# A helical minibinder against 50S ribosomal protein L25

The surface that the binder covers is mostly loop: a stretch running from a strand into a short, acidic helix, and a neighbouring segment near the end of the chain. It belongs to 50S ribosomal protein L25 from an Acidobacteriota bacterium, and the sequence used may represent a single domain. All structures and binding effects here are model predictions, which experiments might not bear out.

Target: MEPQEVIVRRAAKEITGKQKVAIGPGIPELVRQAVPPGTQVFRIDDRSARIPGLKMAVVEAAEVSQAGDLCVKPDARYAEIQAEEWVAVTMLSDPSGNPKIVRKCHSHVSRPRCVTKIITEKGVIEVTDKGLVLIEVRPGVATDDVKKETGASLHIADDLKLMEL

Starting binder, 88 residues: NITEEELRALEREAEALAREFEALLRYVTRKYGYNSPKARKYRDYRDITRKLIGYARKYKRQGKKKHAKFYLENIILFLQELIAEMEA

This is the structural model for those sequences.
Amino acid sequence: MEPQEVIVRRAAKEITGKQKVAIGPGIPELVRQAVPPGTQVFRIDDRSARIPGLKMAVVEAAEVSQAGDLCVKPDARYAEIQAEEWVAVTMLSDPSGNPKIVRKCHSHVSRPRCVTKIITEKGVIEVTDKGLVLIEVRPGVATDDVKKETGASLHIADDLKLMEL
Amino acid sequence: NITEEELRALEREAEALAREFEALLRYVTRKYGYNSPKARKYRDYRDITRKLIGYARKYKRQGKKKHAKFYLENIILFLQELIAEMEA
């Protein structure tokens, strides 16, 4: 299974029917096709700040900090969007091998301290007030593999689970 | 609680799946060639499986049955997915 498909299938499980969900460009557009019928999905654009009652935003991140800062390129006025929950999707590493989950974002922060869950091709990471916690890992992946590709300290959940797609 | 019998059953299942996977890898190697991208990919996956088996054995020796079970289930699910892909 291709890494992008892993992310899409796992992220779709976060979206339940009867909720308003905003999606960013890239990987989240594929997640749109896998959501339950009746889900209200809105593509993030210039008007997204005016959508009331957004339960969730699912966004492909350029970077996510250990504090949950969201860096997206290009910025689509993410600081103005009011969603209850922010889920970032990303590969663990960029094409050059640099980690995308970092201690501090290298570029402009689009929306500070908003991300609570990061979905990757190798596992699912929660952003907590005590730091990053690996809560799920994909079959064929060891926890050390995820730690090596994460650019910040990563704790392992006591009840670590295998990803189900 | 996790028992020694349960761990041994998981070990036998993982070993049986590993043998099946390696038989399929030999077939892929003959069909596509040793240096083909497909044969290289599945050899890398064989190395991953051996690494995960190493973790499971380590935790079993330490008496950490929960961790050993986790890695055995990880191996089993991974091998099942690989075999299904190779047979498709």

The binder faces this surface with its second and third helices. Each candidate is made from the working design, the best so far, and compared with it. An edit is carried forward only where stated.

1. The first edit is E73K, in helix 3, where the glutamate only grazes the target's Leu162. The resulting binder is predicted to be tighter, and it becomes the working design. Lysine grazes Leu162 just as lightly, so the contacts do not explain the gain.

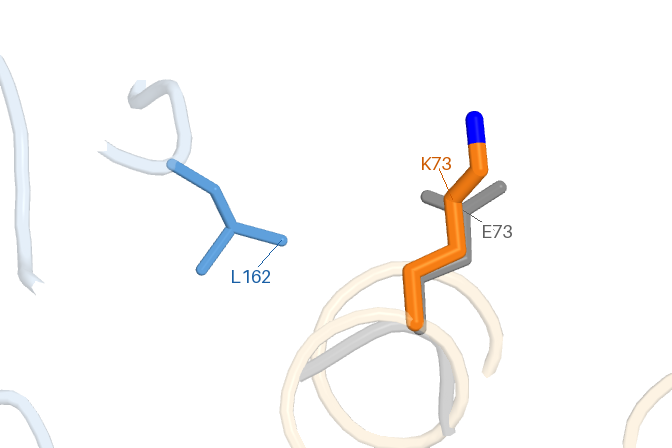
E73K beside the target's Leu162, with the old side chain in gray, the new one in orange and the target in blue. The close-ups each come from a single predicted structure, whose polar contacts are dashed; a bond that most other predictions lack is treated as absent in the text.

2. F70L replaces a helix 3 ring that lies against the target's Val137, Leu160, Lys161 and Leu162. Set against the working design, the candidate is far worse in predicted binding. The binder sits differently, and the leucine finds no lasting contact. Its short, branched side chain probably cannot reach into this largely nonpolar patch.

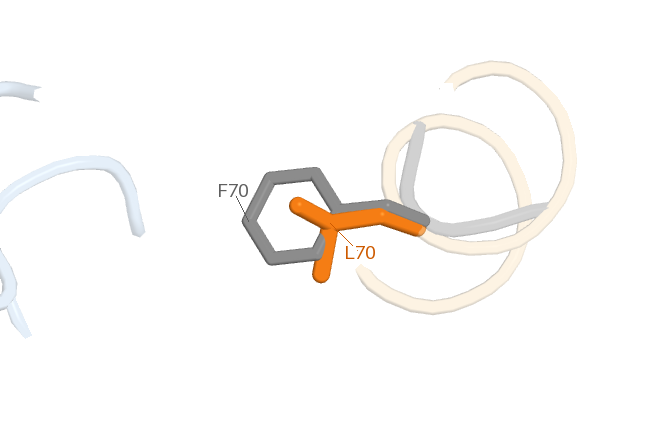
F70L, with the old binder laid onto the new pose and no target residue near enough to draw.

3. Y71M, F78Y and E81Q come together in helix 3. The binder's Tyr71 touches Ala142 and hydrogen-bonds to the Thr143 backbone, its Phe78 covers Pro139 and Gly140, and its Glu81 forms a salt bridge with Arg138. With these edits, predicted affinity falls steeply. No reliable binding position emerges. Losing a hydroxyl at 71, gaining one at 78 or neutralizing 81 could each be responsible.

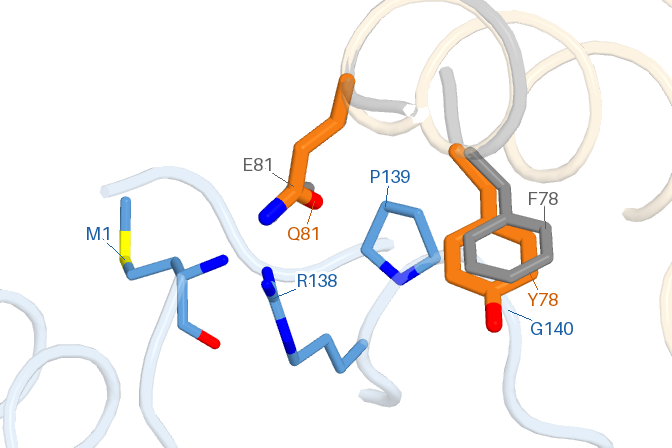
F78Y and E81Q laid onto the earlier pose, with the target's Met1, Arg138, Pro139 and Gly140.

4. Y55N removes a helix 2 ring that rests on the target's Ala142. The edit undermines the modelled interaction. The binder adopts another pose, with the asparagine hydrogen-bonding to the target's Ala79 and Gln82. The ring may help to hold the binder at its original site.

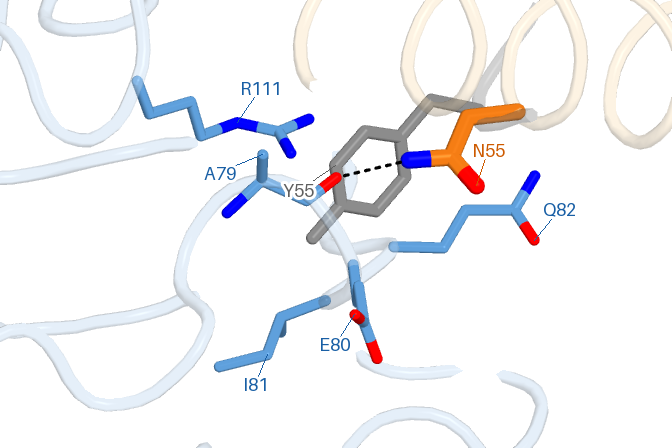
Y55N near the target's Ala79, Gln82 and Arg111, with the old binder laid onto the new pose.

5. T49V and R50Y in helix 2 join H67Q in helix 3, all at positions without lasting target contact. The result is a tighter binder in the prediction, and all three edits enter the working design. The new residues also stay clear of the target. An effect on the binder's own fold is possible, but no single edit can be credited.

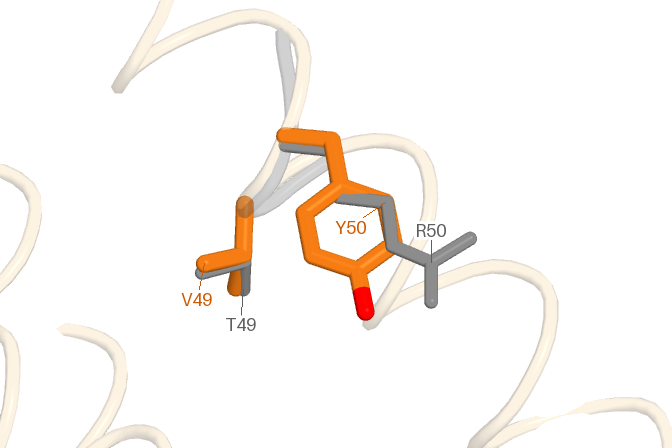
T49V and R50Y, with no target residue near enough to draw.

6. N74W alters the middle of helix 3, where asparagine nestles against the target's Pro139 and Leu162 and hydrogen-bonds to the backbone of Gly140 and Val141. Predicted binding is much worse than for the working design. The model cannot place the binder with confidence. Tryptophan probably crowds the loop and cannot reproduce the small amide's hydrogen bonds.

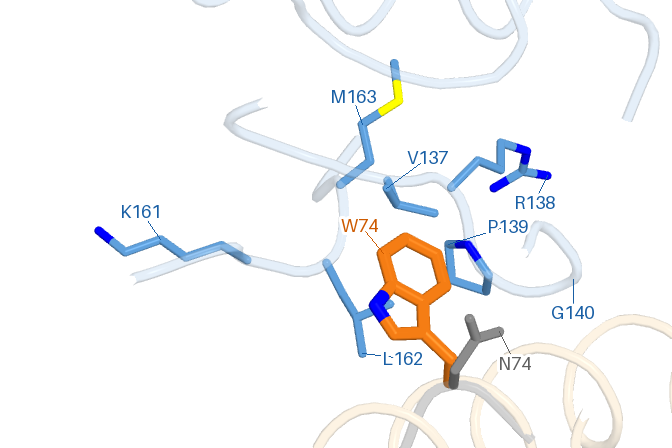
N74W laid onto the earlier pose, among target residues including Pro139, Gly140 and Leu162.

7. V28I enlarges a helix 1 residue that does not engage the target. Computed affinity holds roughly steady, and the working design keeps valine. Isoleucine makes no lasting contact either, as might be expected of a conservative change away from the interface.

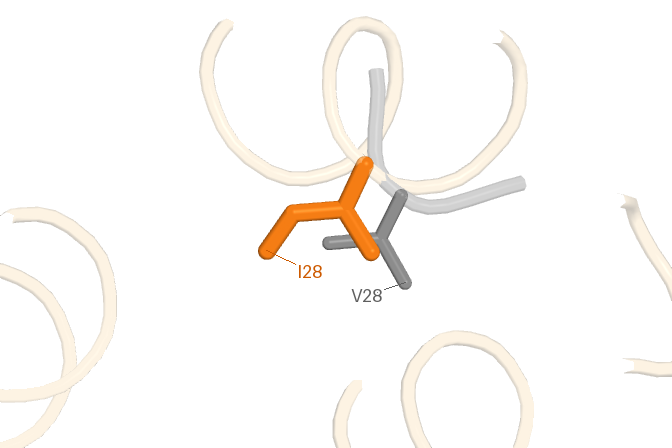
V28I, with no target residue within drawing range.

8. E81D shortens the binder's acid that pairs with the target's Arg138. The modelled interaction is severely undermined, and no dependable pose remains. Aspartate keeps the charge but is one methylene shorter, which suggests that the salt bridge needs reach as well as charge.

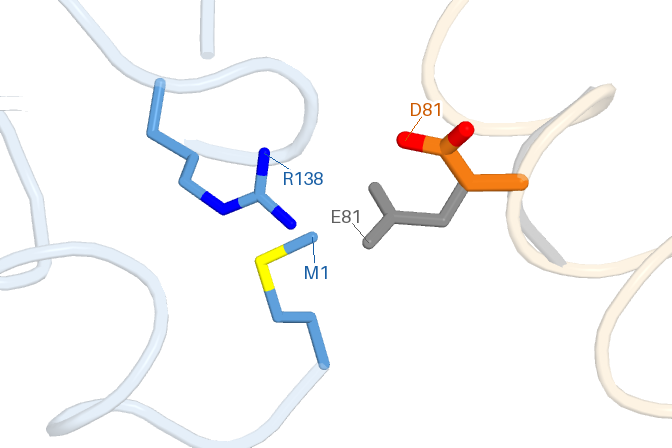
E81D laid onto the earlier pose, with the target's Met1 and Arg138.

9. K51Y replaces a helix 2 lysine that forms a salt bridge with the target's Asp145. This candidate is predicted to bind more tightly and becomes the working design. The tyrosine hydrogen-bonds to Asp145 and lies against both it and Ala142, while the binder's Glu85 gains a hydrogen bond to the backbone of the target's Met1. Burying surface while still satisfying the acid is probably worth more than an exposed ion pair.

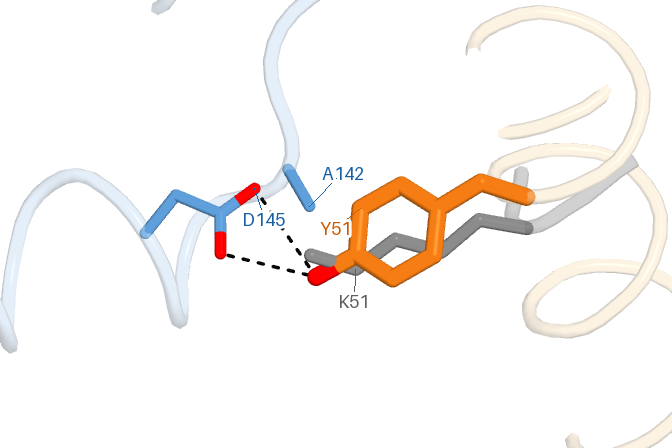
K51Y with the target's Ala142 and Asp145.

10. Y55R exchanges a tyrosine that now rests on the target's Ala142 and Asp144 and hydrogen-bonds to the latter. Predicted binding comes out far worse. Arginine forms a salt bridge with Asp144, but the contact with Ala142 goes, as does the hydrogen bond from the binder's Tyr51 to Asp145. Here too, a ring seems to suit the acidic helix better than a flexible positive side chain.

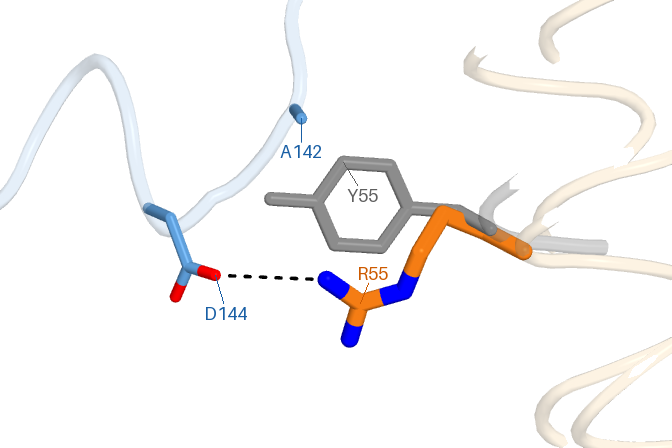
Y55R with the target's Ala142 and Asp144.

11. I48L, L52F and L77I reshape the binder's nonpolar face. Its Ile48 touches Gly140, its Leu52 touches Gly140 and Ala142, and its Leu77 meets Pro139 and Leu162. Predicted affinity drops sharply, and the complex has no trustworthy arrangement. All three residues remain hydrophobic, so shape is the likely problem, though the edit at fault is unknown.

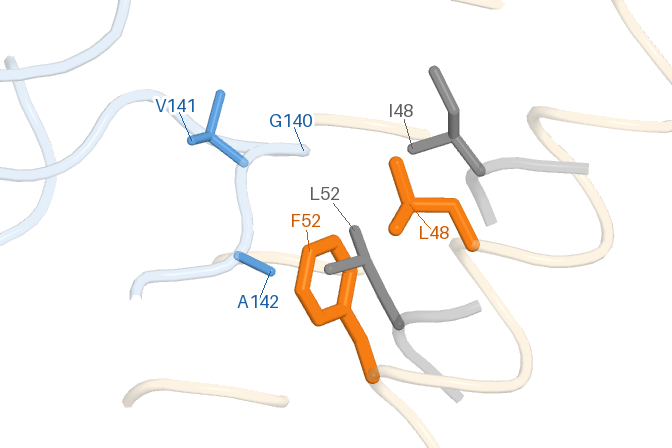
L52F and I48L with the target's Gly140, Val141 and Ala142.

12. Y55H, F70I and F78T replace the binder's rings at Ala142 and Asp144, at the patch around Leu160, and over Pro139 and Gly140, respectively. The edits greatly weaken the modelled interaction. Histidine keeps a hydrogen bond to Asp144, isoleucine reaches only Leu160, and threonine hydrogen-bonds to the Gly140 backbone. The binder's Lys58 and Tyr59 pick up Asp144, but its Lys66, Glu81 and Glu85 lose their links to Asp158, Arg138 and Met1. The new polar contacts apparently cannot offset the combined losses.

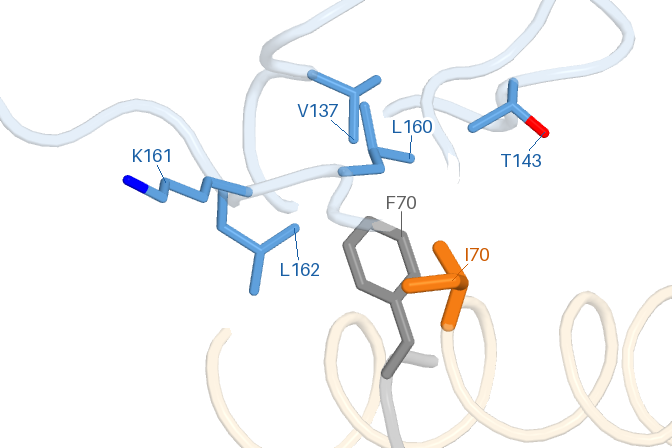
F70I with target residues including Val137, Leu160 and Leu162.

13. N74G strips away the binder's amide that bonds to the backbone of Gly140 and Val141. The resulting binder is predicted to be much looser, and its placement is uncertain. Since glycine and tryptophan both fare badly, the position probably needs asparagine's particular size and hydrogen bonding. Glycine may also destabilize the helix.

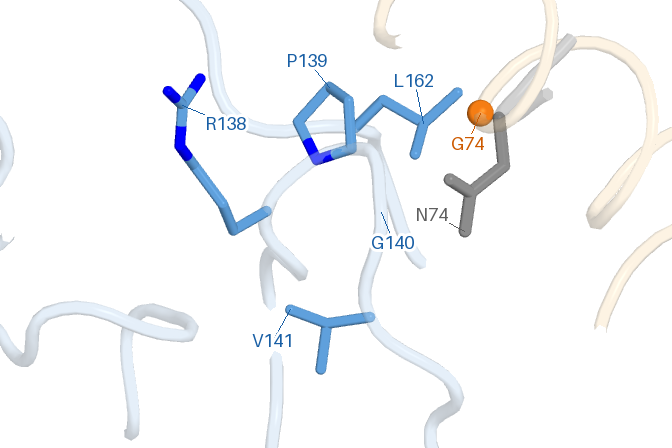
N74G laid onto the earlier pose, with target residues including Pro139, Gly140 and Val141.

14. Y27E changes a helix 1 residue clear of the target, while Y51K and K73E restore the starting residues at positions touching Ala142 and Asp145, and grazing Leu162, respectively. The candidate is far worse in predicted binding. Lys51 regains its salt bridge with Asp145 but leaves Ala142, Glu73 still brushes Leu162, and Glu27 stays out of contact. Undoing two earlier gains plausibly accounts for the loss, although Y27E may contribute.

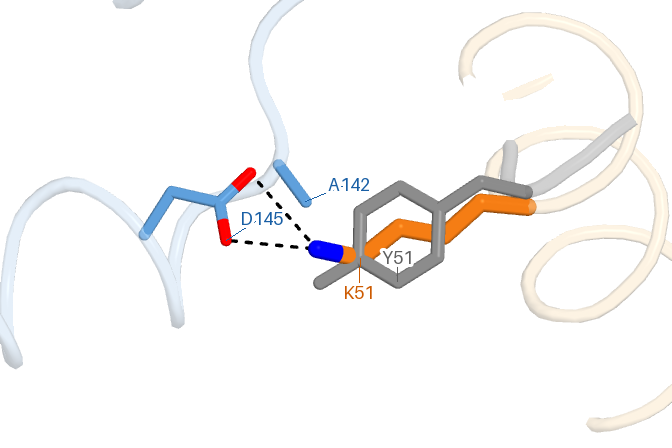
Y51K with the target's Ala142 and Asp145.

15. L52I, F70M and E85A alter the binder's leucine on Gly140 and Ala142, its ring on the patch around Leu160, and its glutamate bonded to Met1. Computed affinity barely moves, and the working design stands. Isoleucine adds contact with Val141, methionine touches only Leu160, and alanine lets go of Met1. A ring at 70 is thus dispensable in this combination. Methionine's longer, flexible chain may fit where leucine does not, or the other edits may compensate.

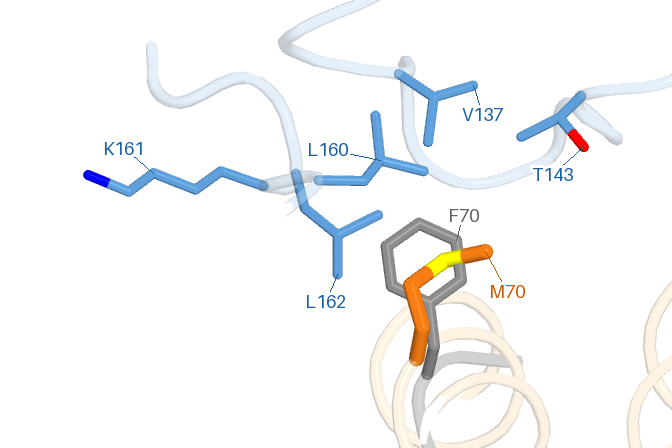
F70M with target residues including Val137, Leu160 and Leu162.

16. Y71K replaces the binder's tyrosine that leans on Ala142 and hydrogen-bonds to both the backbone and side chain of Thr143. The predicted interaction suffers heavily, with no convincing pose. Lysine can donate hydrogen bonds, but it probably lacks the flat, rigid shape that covers Ala142 and aims a hydroxyl at Thr143.

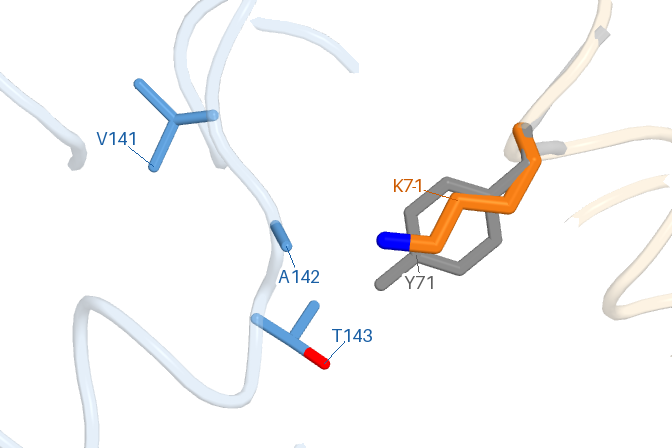
Y71K laid onto the earlier pose, with the target's Val141, Ala142 and Thr143.

17. Y71V, F78D and E85L change the binder's contacts with Ala142 and Thr143, with Pro139 and Gly140, and with Met1, respectively. The candidate is predicted to bind far more loosely, and the model settles on no position for it. Valine cannot hydrogen-bond to Thr143, and aspartate would press a charge against proline, but the effects cannot be separated.

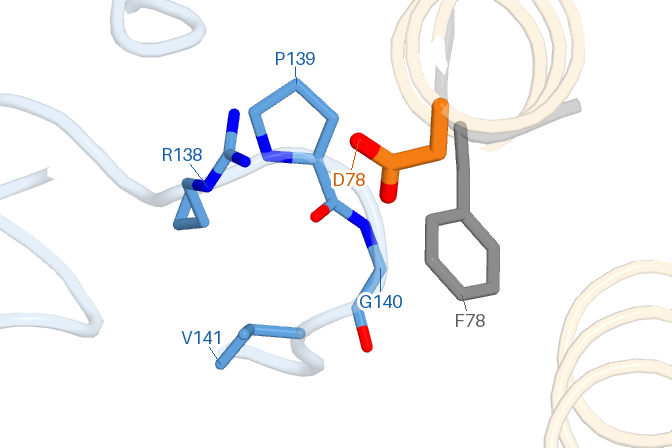
F78D laid onto the earlier pose, with the target's Arg138, Pro139, Gly140 and Val141.

The best design overall is candidate 9, carrying T49V, R50Y, K51Y, H67Q and E73K. It is predicted to bind far better than the starting binder, with a confidently modelled interface.

Final binder: NITEEELRALEREAEALAREFEALLRYVTRKYGYNSPKARKYRDYRDIVYYLIGYARKYKRQGKKKQAKFYLKNIILFLQELIAEMEA

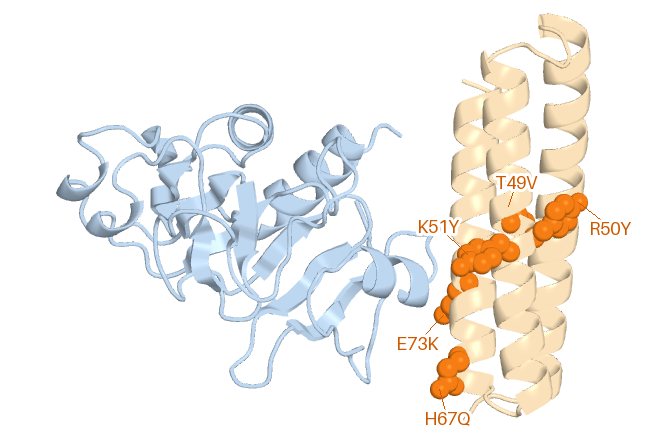
The final complex, with the target in pale blue, the binder in pale orange and the side chains that differ from the start as orange spheres.

The predictions favor a binder that closely fits the target's loop from Pro139 to Ala142. At the centre, the binder's Asn74 satisfies the loop backbone, and neither a bulky ring nor glycine substitutes for it. Around it, the binder's Ile48, Leu52, Leu77 and Phe78 provide nonpolar cover. These were edited only in groups, so their individual needs are less certain, although isoleucine appears tolerable at 52.

Toward the target's Thr143, Asp144 and Asp145, the predictions favor tyrosines at binder positions 71, 55 and 51, each combining surface contact with hydrogen bonding. Lysine or arginine does worse at these positions despite the nearby acids. Position 70 suits phenylalanine, or possibly methionine, against the patch around the target's Leu160, and position 81 needs glutamate's reach toward Arg138. Lysine is favored over glutamate at 73 for reasons the contacts leave open, while the bond from 85 to the target's Met1 appears optional. The changes to avoid are those that shorten these anchoring side chains, disturb Asn74 or trade a well-seated tyrosine for a charge.